# Editing a minibinder against a phage recombinase

The target was a predicted phage recombinase of the RecA/RadA family, from Actinomycetes.

Target sequence: MAKNVAFHEGLKVSLPVPNNTESGAPVKVGSLIGVTVTKEGQGGNPEGYASVWRHGAYDLPVTGAIASVGTPVYITSGNALTATATDNTLFGYALETKGSGAGVIRVALAQV

Starting binder sequence: SNEVEKKMRAFVRRFVDEEGRGLSANSVMNKIMASGSPEFNALYDEFAAMGIDEPELDNAFLDLTMRVIRSVLQ

All structures and binding outcomes here were computed rather than measured, and are at best reasonable guesses.

## 1. A34I/Y44F

A34I/Y44F seemed to leave predicted affinity far below that of the starting design. Binder A34, on helix 2, had rested against target P61, and binder Y44, on helix 3, against target T63, S100 and G101. The mutant could not be placed reliably; either added bulk at 34 or the missing hydroxyl at 44 might have been responsible.

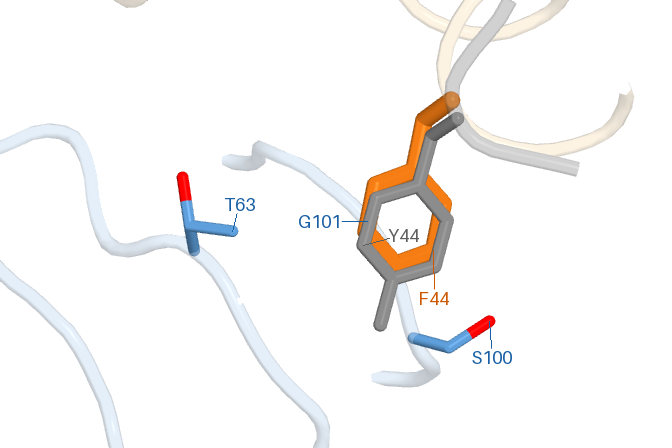
Y44F beside target T63, S100 and G101, with the old side chain gray, the new one orange and target residues blue. Each close-up shows one of several predicted models, with close polar atoms joined by dashes; the text counts only contacts that most of the models share.

## 2. M33L/A34T

The modelled interaction of M33L/A34T was much weaker than the starting one. Binder M33, on helix 2, had nestled against target P61, V62, T63 and A102. No dependable arrangement emerged, perhaps because two branched side chains fitted poorly beside target P61.

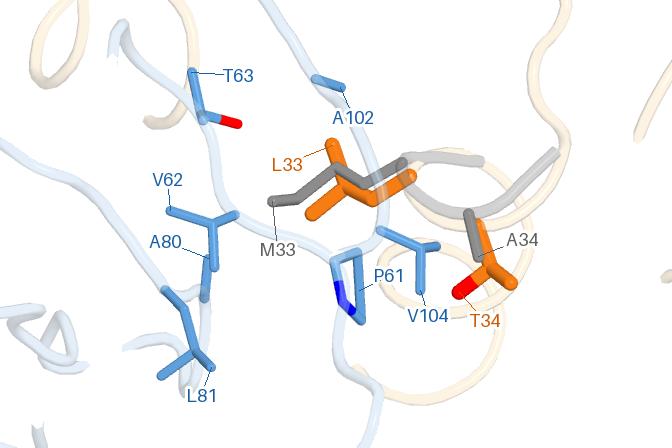
M33L/A34T near target P61, V62, T63 and A102.

## 3. N26H/A34Q

The prediction for N26H/A34Q was strongly affinity-reducing. Binder N26, on helix 2, had only grazed target P18, G78 and N79. The mutant's placement was uncertain, but another loss involving binder A34 suggested limited room near target P61.

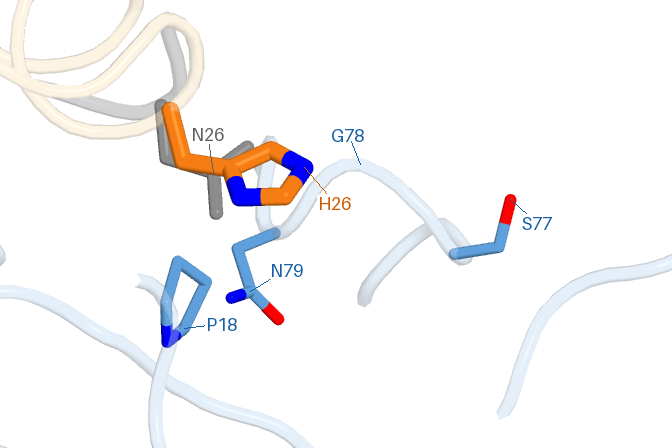
N26H near target P18, G78 and N79.

## 4. Y44F/L62M

Of the starting design and Y44F/L62M, the better predicted binder was the starting design, by far. Binder L62, on helix 4, had leaned on target T63 and T82. Without a reliable complex, the more flexible methionine could not be judged apart from the hydroxyl lost at 44.

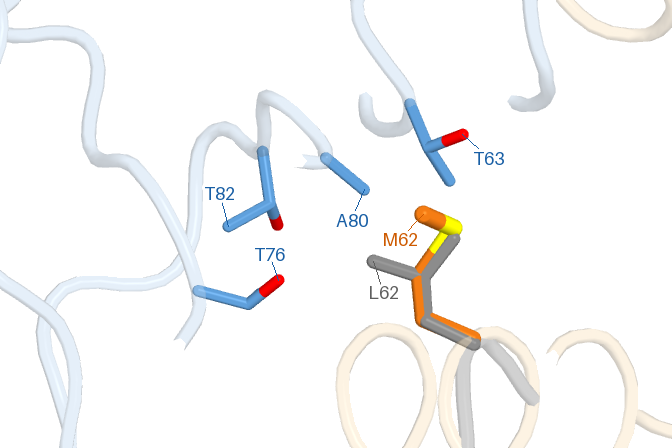
L62M, overlaid on the earlier design's pose, near target T63, A80 and T82.

## 5. N30Y/M33Q

N30Y/M33Q appeared to raise predicted affinity greatly, and both edits were carried forward. On helix 2, binder Y30 gave up asparagine's hydrogen bond to the target N79 backbone but touched target P61 as well as P26; aromatic rings often sit well against prolines. Binder Q33 stayed against target P61 and A102, and its amide hydrogen-bonded to target T63.

Elsewhere, binder N41 met target G101 and binder D45 hydrogen-bonded to target S100, while binder S24 left target N20. Neither edit could be credited alone.

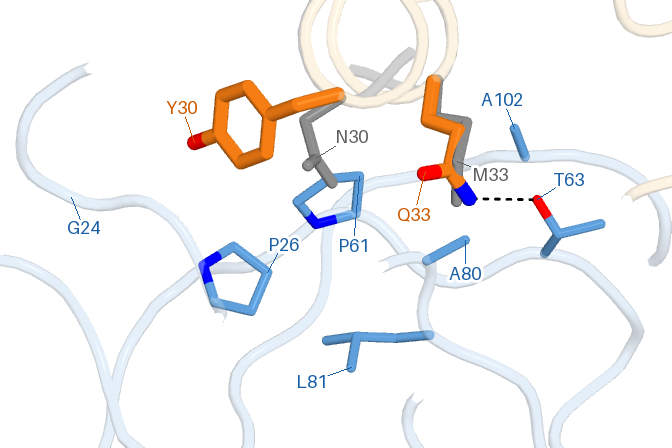
N30Y/M33Q with target P26, P61, T63 and A102.

## 6. E56H/D58Q

The computed interaction of E56H/D58Q lost much strength against the best design so far. Binder loop residue E56 had hydrogen-bonded to target T86, which histidine only brushed. On helix 4, binder Q58 turned slight contacts into hydrogen bonds with target T82, A83 and T84. Losses elsewhere, including the salt bridge from binder K31 to target E22, may have outweighed these gains.

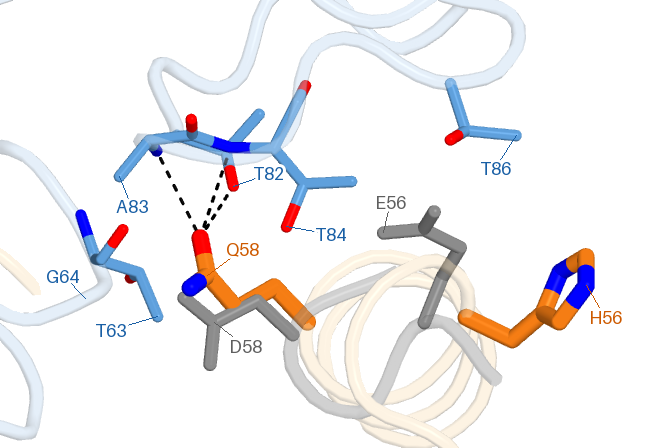
E56H/D58Q beside target T82, A83, T84 and T86.

## 7. F40M/Y44Q

F40M/Y44Q was predicted to be sharply affinity-reducing. Binder F40 had lain against target A102, whereas methionine found no lasting contact. Binder Q44 merely skimmed the surface tyrosine had covered. Broad aromatic faces on helix 3 probably suited this patch of small target residues.

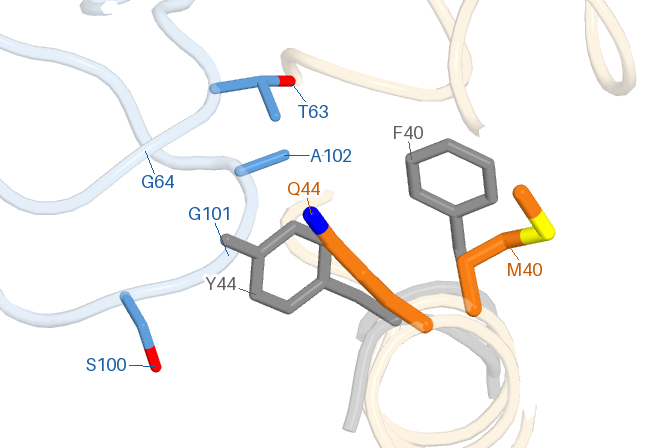
F40M/Y44Q near target T63, S100, G101 and A102.

## 8. Q33M/D58V

Between Q33M/D58V and the best design so far, the mutant was expected to bind far less well. Restoring methionine removed the binder amide that had bonded to target T63, while valine put a nonpolar group near target T82 and T84. No trustworthy complex emerged to show which mattered.

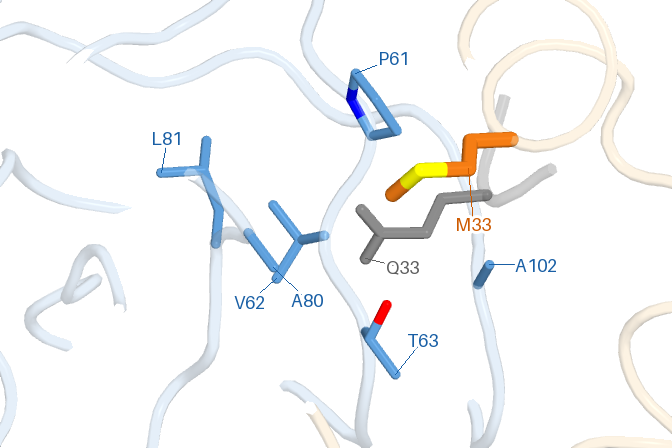
Q33M among target P61, T63 and A102.

## 9. K31R/D45Y

K31R/D45Y seemed to leave computed affinity much lower. Binder R31, on helix 2, kept the salt bridge to target E22, and binder Y45, on helix 3, still hydrogen-bonded to target S100. Other contacts formed with target E22 and lapsed with target G78 and G101. These exchanges did not explain so large a drop.

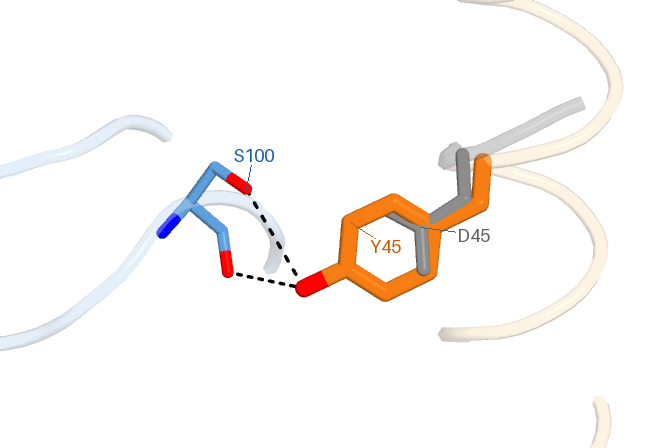
D45Y beside target S100.

## 10. Q33I/D58H

With Q33I/D58H, the modelled interaction weakened greatly and its geometry became uncertain. Isoleucine could not reproduce binder Q33's side-chain hydrogen bond to target T63, and binder H58 introduced a ring near target G64 and T82. Either might have disturbed the fit.

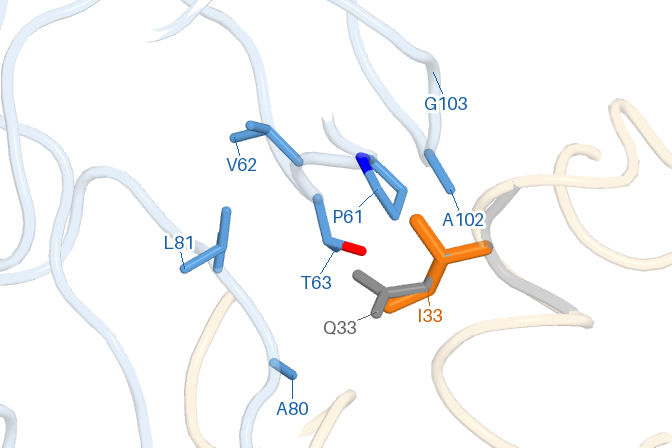
Q33I, overlaid on the earlier design's pose, near target P61, T63 and A102.

## 11. K31H/Q33F

The forecast for K31H/Q33F was a large loss of affinity. Histidine, shorter and mostly neutral, was probably a poor substitute for binder K31 opposite target E22, and binder F33 may have crowded target P61 and T63. Neither idea could be checked without a credible complex.

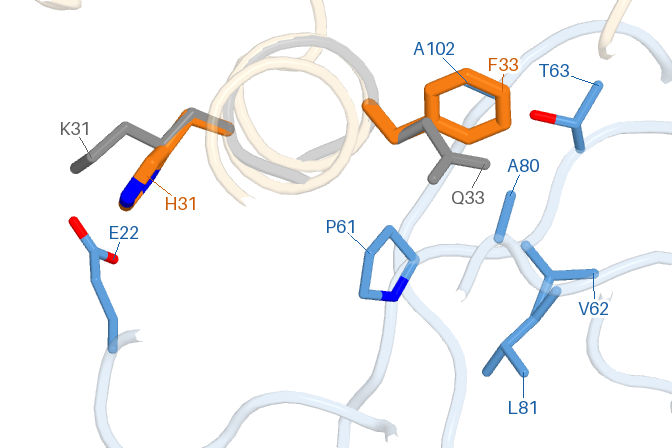
K31H/Q33F, overlaid on the earlier design's pose, near target E22, P61 and T63.

## 12. A34L/Y44W

Of A34L/Y44W and the best design so far, the latter was the better predicted binder. Binder L34 only grazed target P61, where alanine had sat snugly. Binder W44 kept target S100 and G101 but lost T63, and binder D45's hydrogen bond disappeared. Larger side chains apparently fitted less closely, although binder Y30 gained contacts with target G24 and A25.

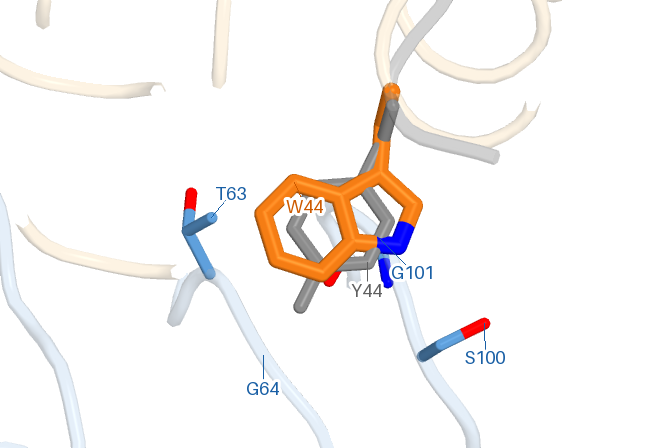
Y44W beside target T63, G64, S100 and G101.

## 13. N59S/L62Q

N59S/L62Q appeared to lower predicted affinity steeply. On helix 4, binder N59 had hydrogen-bonded to target N88 and the T86 backbone, while binder L62 had covered target T63, A80 and T82. The mutant found no convincing position; serine may have been too short, or glutamine too polar.

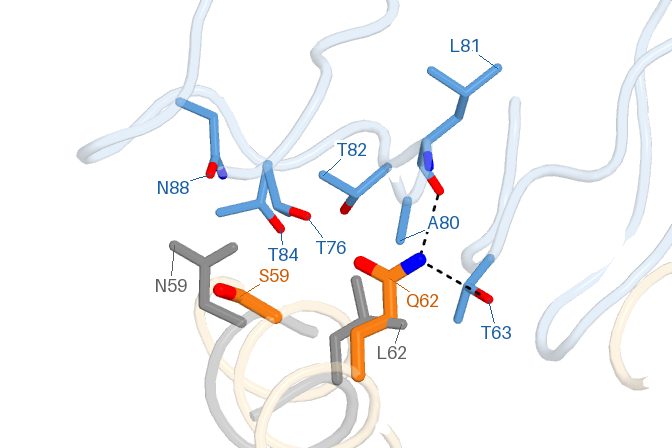
N59S/L62Q near target T63, A80, T82 and N88.

## 14. D58T/F61N

The predicted interaction of D58T/F61N fell far short of the best design so far. Binder D58 and F61 had made only glancing contacts around target T63, which did not explain why the mutant's placement became unreliable. Losing phenylalanine might have unsettled the binder's own fold around helix 4.

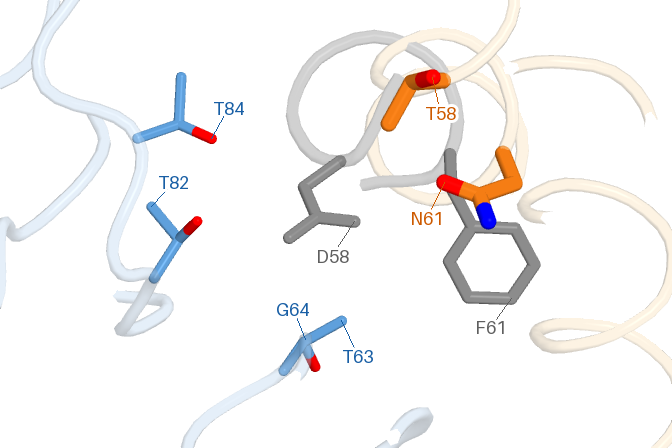
D58T/F61N, overlaid on the earlier design's pose, near target T63, G64, T82 and T84.

## 15. M29Q/S71E

M29Q/S71E was predicted to be affinity-enhancing, and both edits were carried forward. On helix 2, binder M29 had scarcely reached target A80, whereas glutamine hydrogen-bonded to the target G78 backbone. Binder E71, on helix 4, made no lasting target contact, like the serine before it. The new bond was a plausible cause, though Q29 was never introduced alone.

Binder N41 and D58 also settled against target A102 and T63, respectively. Binder K31's salt bridge and Q33's hydrogen bond vanished, suggesting that neither was essential.

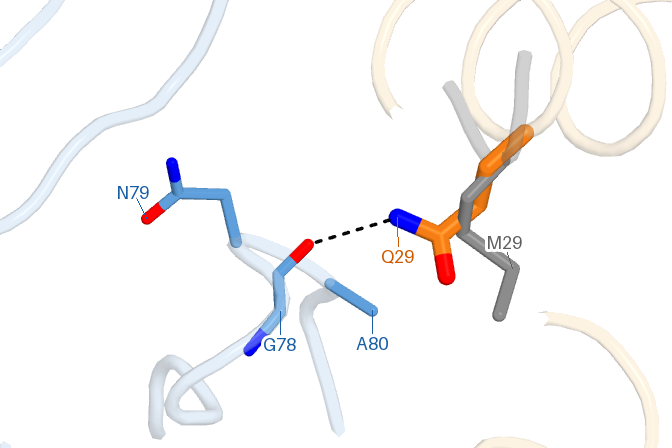
M29Q beside target G78, N79 and A80.

## 16. F40S/E56L

Between F40S/E56L and the best design so far, predictions heavily favored the existing design. Binder S40 lost phenylalanine's contact with target A102, and binder L56 offered just a light touch on target T86. Binder Q29 and N41 lost their hydrogen bonds to the target backbone, which Q33's restored bond apparently could not offset.

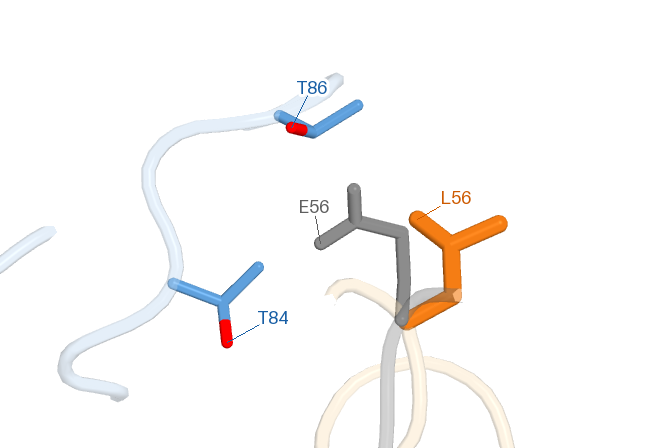
E56L near target T84 and T86.

## 17. Q29R/L62R

Q29R/L62R seemed to leave modelled affinity far lower. Long, charged arginines replaced the binder amide at target G78 and the leucine against target T63, A80 and T82. They plausibly suited this uncharged surface poorly, though no reliable arrangement was found.

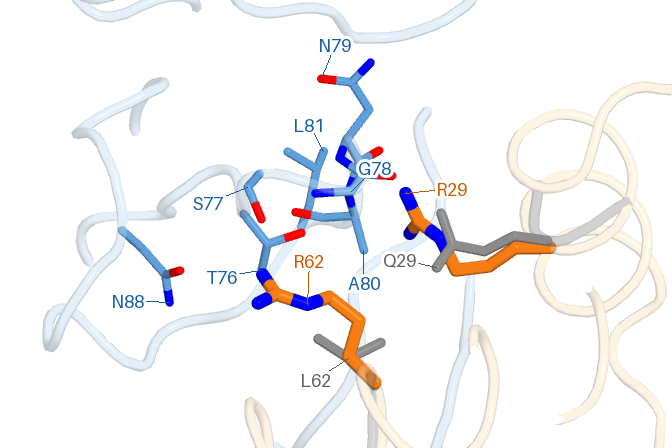
Q29R/L62R, overlaid on the earlier design's pose, near target G78, A80 and T82.

## 18. Q33W/E56F

The computed interaction of Q33W/E56F lost a great deal of strength, and its placement was doubtful. Binder E56 had no persistent target contact by this stage, so crowding of target P61 and A102 by binder W33 seemed the likelier cause.

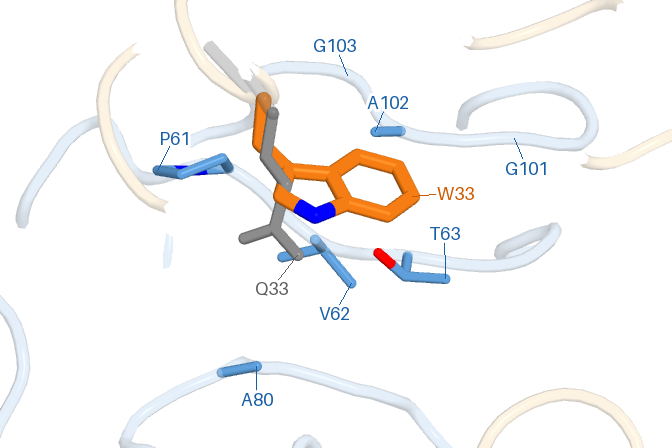
Q33W, overlaid on the earlier design's pose, near target P61, T63 and A102.

## 19. Y30N/Q33I

The prediction for Y30N/Q33I was affinity-reducing. Binder N30 kept target P61 but lost P26. Binder I33 lay against target P61, V62 and A102, and its backbone hydrogen-bonded to that of target G103, so isoleucine could be accommodated. The decline may have reflected the missing ring, or contacts lost by binder A34 and N41.

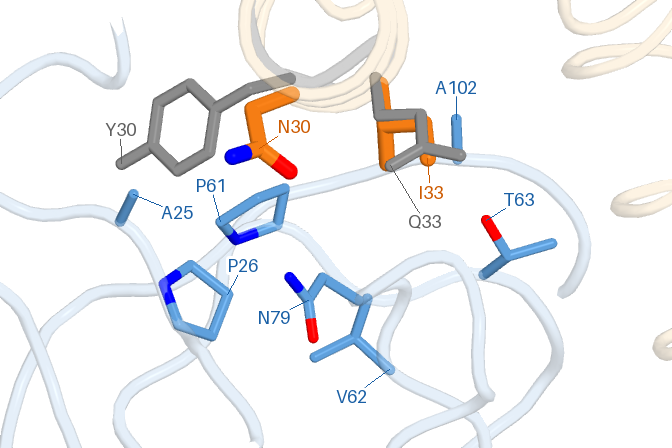
Y30N/Q33I with target P26, P61, V62 and A102.

## The final design and what the target wants

The best design overall was mutant 15, carrying M29Q/N30Y/M33Q/S71E. It was predicted to bind far better than the start, with a confidently modelled interface.

Final binder sequence: SNEVEKKMRAFVRRFVDEEGRGLSANSVQYKIQASGSPEFNALYDEFAAMGIDEPELDNAFLDLTMRVIREVLQ

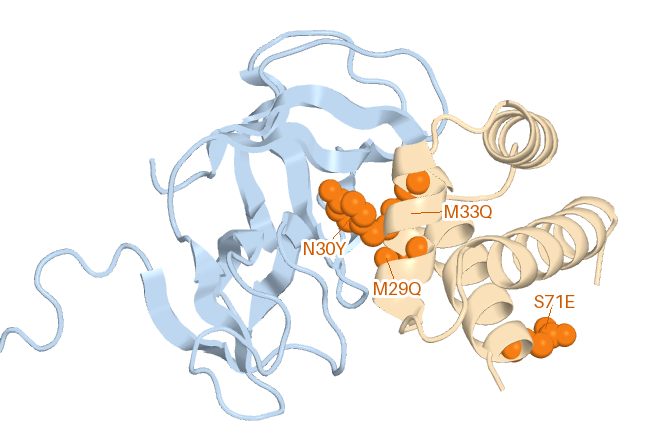
The final complex, with the target pale blue, the binder pale orange and side chains changed from the start as orange spheres.

Because edits always came in pairs, preferences at single positions remained inferences. On binder helix 2, the predictions favored an amide at 29 reaching the target G78 backbone, tyrosine at 30 across target P26 and P61, glutamine at 33 against target P61 and A102, and a small alanine at 34.

On binder helix 3, they favored aromatic F40 and Y44 over target S100 to A102, with polar N41 and D45 supplying hydrogen bonds. On helix 4, they favored binder D58 bonding to target T82, binder N59 bonding to target T86 and N88, and nonpolar binder L62 against target T63, A80 and T82.

The predictions disfavored binders with aromatic rings at 33, larger residues at 34, replacements for F40 or Y44, or polar or charged groups at 62. They also disfavored extra hydrogen bonds gained at the expense of the surrounding fit.